The target is a tetratricopeptide repeat protein from Comamonadaceae.

Target sequence: MPDTADTDIFQRFLADLQALPSRSRLDQADTEAIYALAYQQAVHGHFDTAYRYFSLLTLYRPTELKYLAGLALSYKMLQEYESAIGVYAYMAMIEADEPEHQLAIAECLLLQGNLDDARATLDLVARFCAENSGHEKTSARVQAITALLSSRDRDVA

Starting minibinder: DDIEEQFKKVASPLLSVALKTDDEAVQDKIAAYAVQLFLAYGYVRSARAAYERVKRGGKGGKKVKKLKTKVELAENAFSQLVRYIKQQLAEL

This is the structural model for those sequences.
């Protein structure tokens, strides 16, 4: 546990969380109706509108993976890769035994041109898949991306 | 440690904005970012604690490796989340 000064910071932070506006303004039926609208916008390719709905949904249900997935996809389709990475990073910590979220981070890092961070993330995902069974599809995708990066290095050299 | 410093550097500005604004939309965004940050920080600390506990036991080299990989993944994601929240906060 943190020392006394760190405990005071954490207690103040928790107290301030409780003082923020209530998410009870929208019930589950309201959020599902908004989700249906967001989903339709995404299906029709209107990601500038869809991300606004998914952003709102995550304000009211910040741990709901389907809302976060919609938000991350919308950011990615808008080429807002830094924001997509942030949302995937949070998903990776909610669902830590699912390596797909970290792979999505690496893919977005590649699209940004941040090859060093992408390779570091891919290496970690590969290690996780080697150490934990049941992730053969993720492992195959990591290997395919790594092979493409190696081919790119040879062509550029 | 570096995740505690990253947490403090984002948590302090979140608190500052929350105390100064009367804009309900901004307050709602701060609440969501605060929940995300708090849960993420708790997870990373929990992952580190699990790793250190098993490492101190001096047994299960394979289990120690798995937990270390989980810690490295968690720390990688946490750094990306902190960066994202800082960016979002700067846009408020």

All structures and effects on binding described here were inferred by computation, not observed in experiments.

## Mutant 1: L15A, E72M

Together, L15A and E72M were expected to hurt, so the starting design remained the template. Neither side chain at binder position 15 made steady contact. Met72 still rested on the target's Leu124 but lacked the glutamate's salt bridge to Arg127, probably the larger cost.

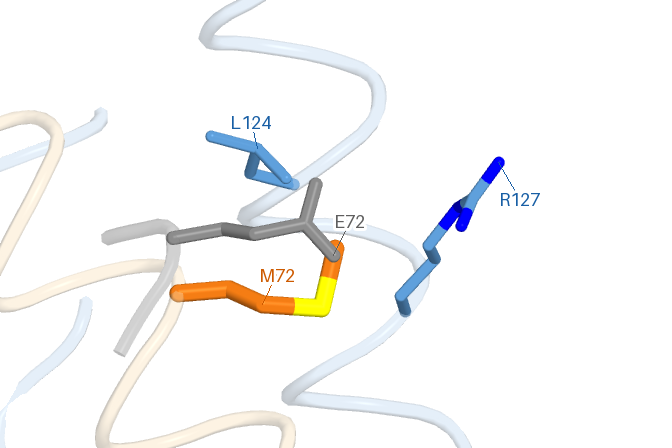
E72M beside target Leu124 and Arg127, with the old side chain gray, the new one orange and target residues blue. Only one of the repeated predictions is pictured each time, with dashes for its possible hydrogen bonds; a bond that most other predictions lack is treated as absent in the text.

## Mutant 2: K29D, R45F

K29D with R45F was expected to hurt badly. The binder's Lys29 had only grazed target Leu59, and its Arg45 the target's Met1 and Pro2. Neither replacement held a contact, but such faint losses hardly explain so large an effect.

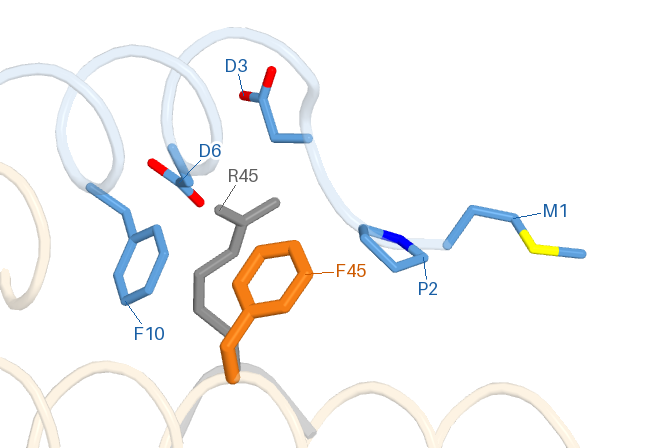
R45F near target Met1, Pro2, Asp3 and Asp6.

## Mutant 3: D28M, Q36V, L73Y

Combining D28M, Q36V and L73Y was predicted to hurt severely. Binder position 28 traded a salt bridge with target Arg25 for packing against Arg23, while Val36 stayed on target Tyr90. Tyr73 kept the leucine's partners and added target Val125. The lost charge or the extra bulk could have been responsible.

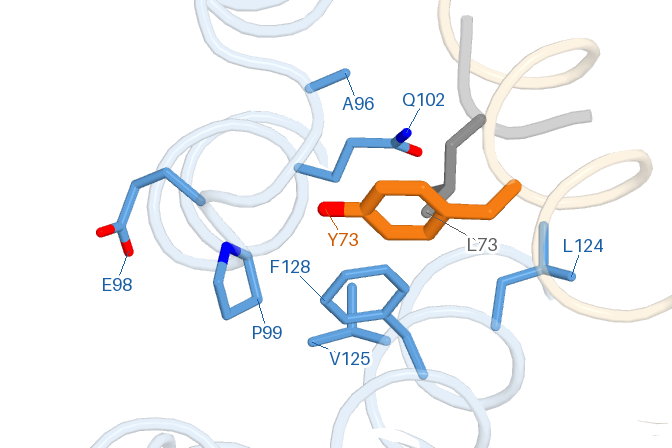
L73Y among target Gln102, Leu124, Val125 and Phe128.

## Mutant 4: L15M, A74G

L15M and A74G were expected to make little difference and were not kept. Met15 reached the target's Phe13, Asp16 and Leu20, while position 74 remained marginal. Elsewhere, polar bonds to target Asp6 and Gln102 disappeared, perhaps cancelling the new packing.

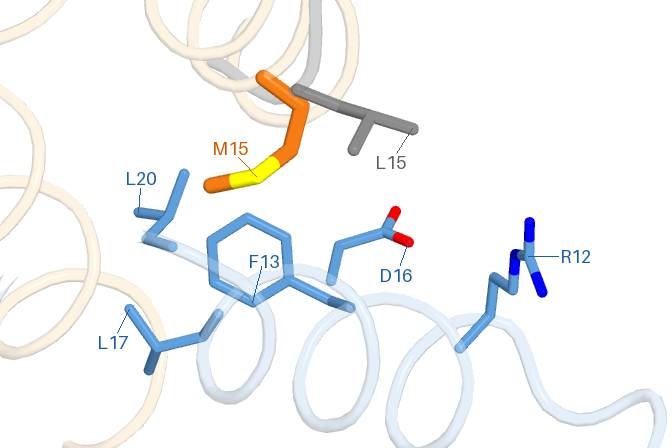
L15M beside target Phe13, Asp16 and Leu20.

## Mutant 5: E4A, K66R

E4A plus K66R was expected to help, and this mutant became the template. The contacts do not show why. Binder position 4 had no steady partner before or after, and Arg66 lay against target Glu131 without the lysine's hydrogen bond to that residue's backbone.

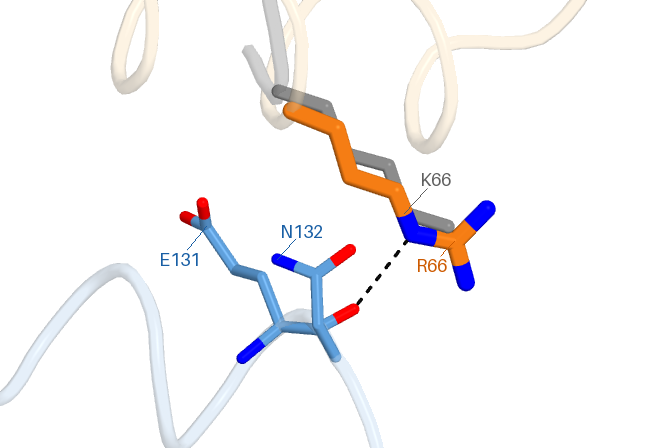
K66R beside target Glu131 and Asn132.

## Mutant 6: Q36L, L81I

The pair Q36L and L81I was predicted to hurt greatly. Leu36 stayed on target Tyr90, and Ile81 added target Ala89 to Tyr90 and Met93, but the binder's Phe78 came off Met93. A β-branched isoleucine may fit this helical surface poorly, though neither mutation was tried alone.

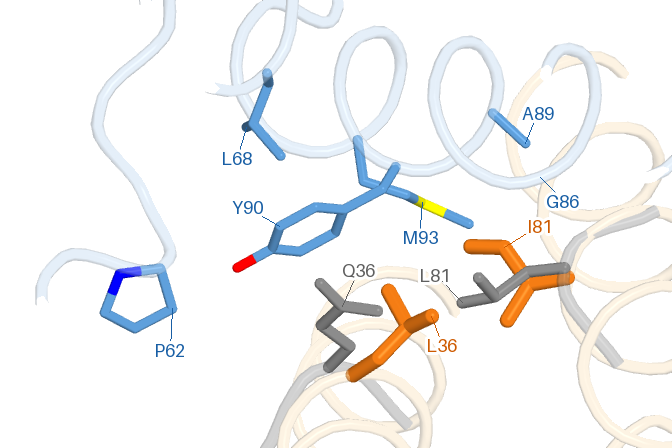
L81I and Q36L around target Pro62, Ala89, Tyr90 and Met93.

## Mutant 7: N76K, A77N

N76K and A77N, neighbours in the third helix, were expected to help and were both carried forward. Lys76 gave up hydrogen bonds to target Gln102 and Thr121. Asn77, however, bonded to Gln102 while preserving the alanine's packing on target Ala89 and Met93. The binder's Tyr84 also gained a hydrogen bond to target Tyr75, suggesting a better-seated helix.

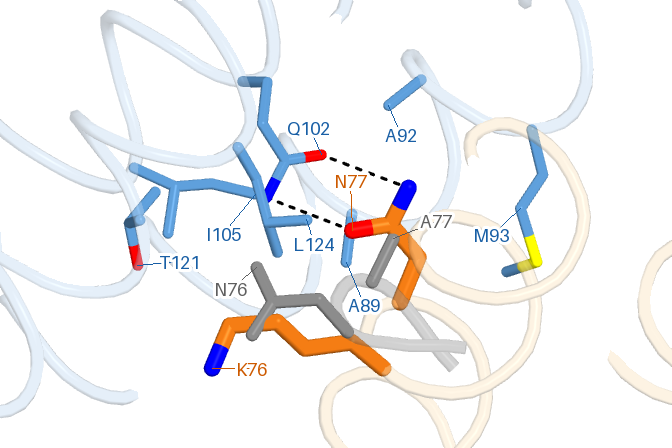
A77N and N76K near target Ala89, Met93, Gln102 and Thr121.

## Mutant 8: K70L, Y84T

Introducing K70L and Y84T was expected to hurt substantially, and the binder docked differently. Leu70 could not keep the salt bridge to target Asp97. Tyr84 had covered target Tyr75, Ser83, Gly86 and Val87, whereas threonine merely brushed Glu82. Either loss could have unseated the third helix.

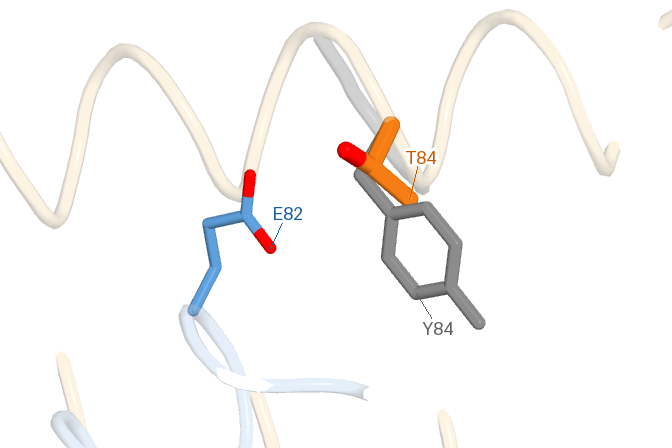
Y84T near target Glu82, with the old binder laid onto the new pose.

## Mutant 9: D28N, A34P, K65Y

D28N, A34P and K65Y were together predicted to hurt badly. Binder residue 28 moved from target Arg23 to Leu59, Pro34 nearly lost the alanine's contact with target Phe13, and position 65 stayed peripheral. Proline may have distorted the second helix, and neutralizing Asp28 near an arginine may have added to the cost.

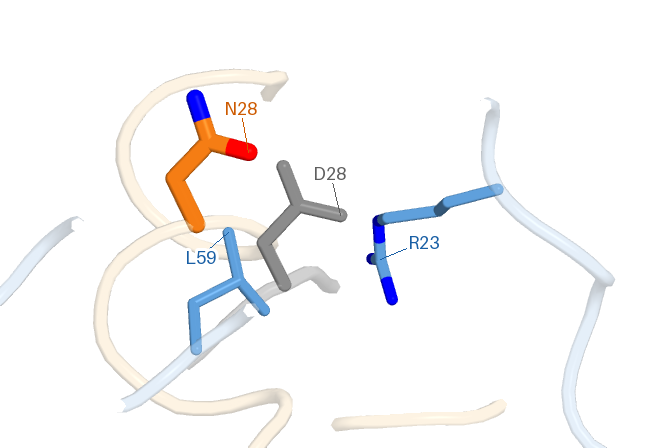
D28N near target Arg23 and Leu59, with the old binder laid onto the new pose.

## Mutant 10: L15M, Q36M

From L15M with Q36M, no appreciable change was expected, and the template stood. Met15 added target Leu20 to its partners. Met36 kept target Tyr90 but lost the glutamine's packing on Pro62 and its hydrogen bond to that backbone, which was apparently dispensable.

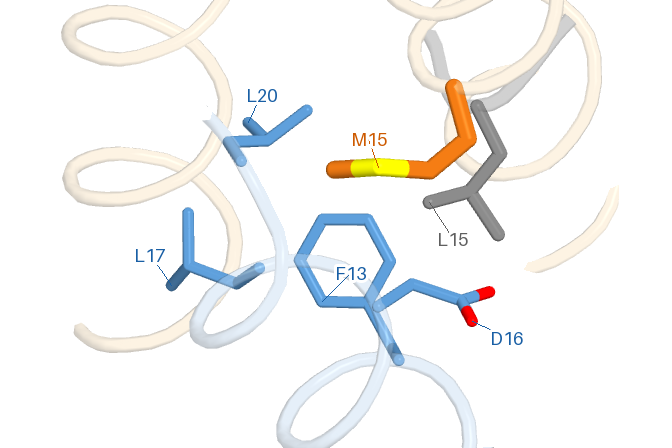
L15M beside target Phe13, Asp16, Leu17 and Leu20.

## Mutant 11: Y43F, Q80R

Y43F and Q80R came out roughly neutral in the prediction and were left behind. Phe43 held target Met93 while exchanging Ala96 for Ile94. Arg80 reached target Ile105 and hydrogen-bonded to Gln102 and Thr121, but the binder's Phe7 left target Phe10. The added contacts brought no net gain.

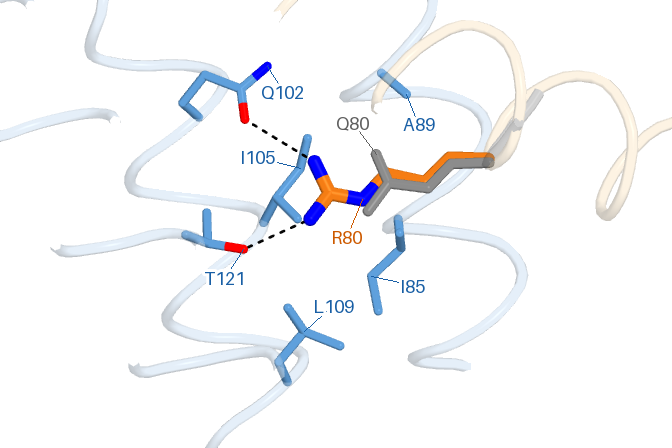
Q80R among target Ile85, Ala89, Gln102, Ile105 and Thr121.

## Mutant 12: E72F, Y84D

E72F with Y84D was expected to hurt severely, and the binder could not be reliably placed on the target. The mutations removed both the acid that had paired with target Arg127 and the ring that had lain against Tyr75. Both are plausible causes, but there were no trustworthy new contacts to compare.

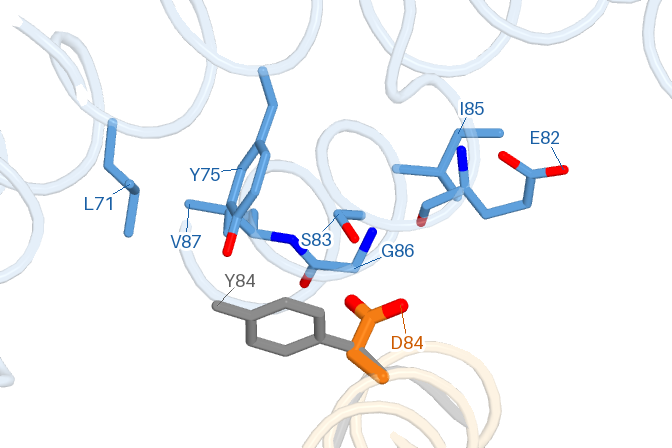
Y84D laid onto the earlier design's pose, near target Tyr75, Ser83, Gly86 and Val87.

## Mutant 13: L14M, Q27L, Q36M

The combination of L14M, Q27L and Q36M was expected to help and became the new template. Met14 spanned target Phe10 and Phe13, where leucine had reached only Phe13. Leu27 settled on target Leu20, replacing a glutamine that had scarcely made contact. Met36 again kept target Tyr90 and let go of Pro62. Since Q36M had also appeared in a neutral mutant, the hydrophobic packing at 14 and 27 seems the likelier source of the gain.

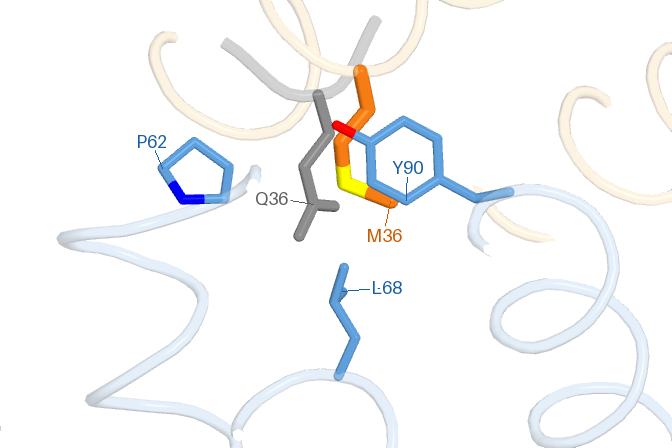
Q36M beside target Pro62, Leu68 and Tyr90.

## Mutant 14: D1W, A4W, N77I

Adding D1W, A4W and N77I was predicted to hurt considerably. Trp1 found no steady partner. Trp4 spread over target Pro2, Asp6, Thr7 and Phe10, while the binder's Met14 and Ala34 lost Phe10, possibly through crowding. Ile77 gained target Ala92 but could not hydrogen-bond to Gln102, another possible cost.

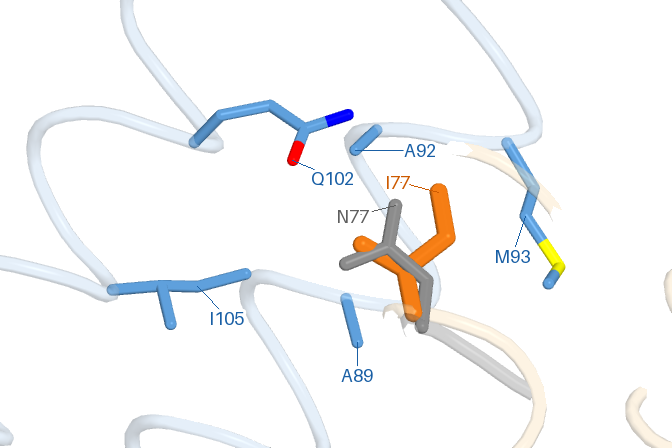
N77I among target Ala89, Ala92, Met93 and Gln102.

## Mutant 15: A4P, L15F, L73R

A4P, L15F and L73R were expected to hurt a great deal, and the binder shifted. Pro4 lost target Met1 and Pro2, although Phe15 extended from target Phe13 to Asp16, Leu17 and Leu20. Arg73 kept target Leu124 but left Gln102 and Phe128, suggesting that a charge suits this largely nonpolar site poorly.

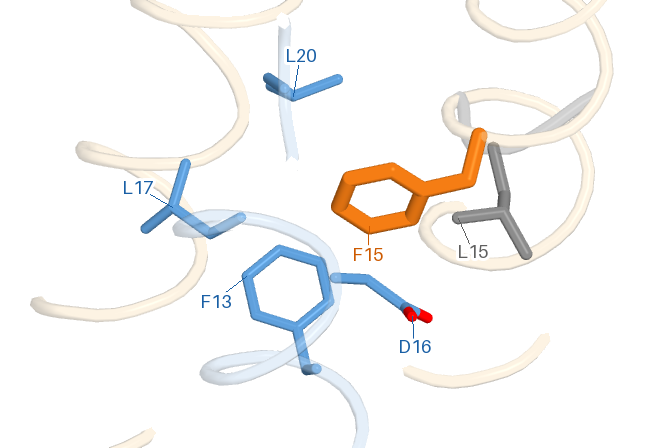
L15F beside target Phe13, Asp16, Leu17 and Leu20, with the old binder laid onto the new pose.

## Mutant 16: E72D, L81F

With E72D and L81F, predicted binding was about unchanged, and the template was retained. The shorter Asp72 still paired with target Arg127 and rested on Leu124. Phe81 covered target Tyr90 and Met93 as leucine had, so both mutations appeared to preserve the necessary chemistry.

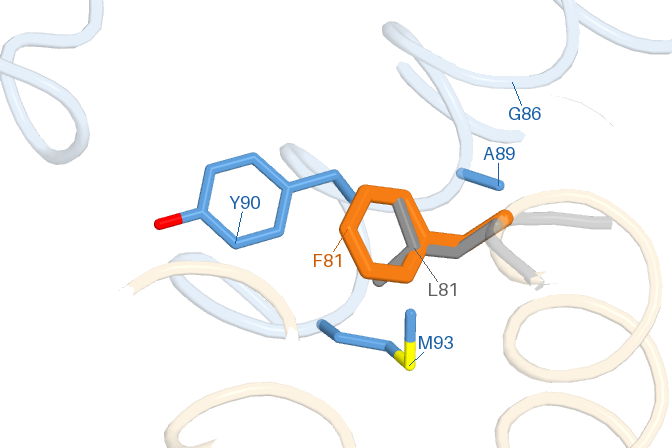
L81F against target Gly86, Ala89, Tyr90 and Met93.

## The final design

Mutant 13 was the best overall and was predicted to bind far better than the starting design. It carried E4A, L14M, Q27L, Q36M, K66R, N76K and A77N.

Final sequence: DDIAEQFKKVASPMLSVALKTDDEAVLDKIAAYAVMLFLAYGYVRSARAAYERVKRGGKGGKKVKRLKTKVELAEKNFSQLVRYIKQQLAEL

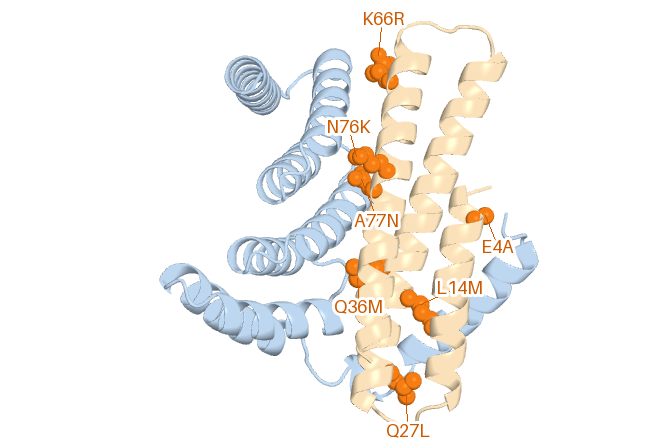
The final complex, with the target pale blue, the binder pale orange and side chains that differ from the start as orange spheres.

## What this target wants

Because mutations always came in groups, preferences at single positions are inferences. On the binder's first two helices, the predictions favored hydrophobic side chains, such as Met14, Leu27 and Phe38, against the target's Phe10, Phe13, Leu14 and Leu20. They also favored an acid at binder position 28, near target Arg23 and Arg25. Glutamine or methionine served at 36, against target Tyr90.

On the third helix, they favored Lys70 opposite target Asp97 and either acid at 72 opposite target Arg127. Leu73 suited target Leu124 and Phe128, and Asn77 supplied a hydrogen bond to target Gln102. Leucine or phenylalanine at 81 covered target Tyr90 and Met93, while Tyr84 lay over target Tyr75 and Gly86.

The predictions disfavored mutants that removed those charges, shrank Tyr84, replaced Leu73 with tyrosine or arginine, put proline in a helix, or placed β-branched residues at binder positions 36, 77 or 81. Extra packing elsewhere did not make up for such changes.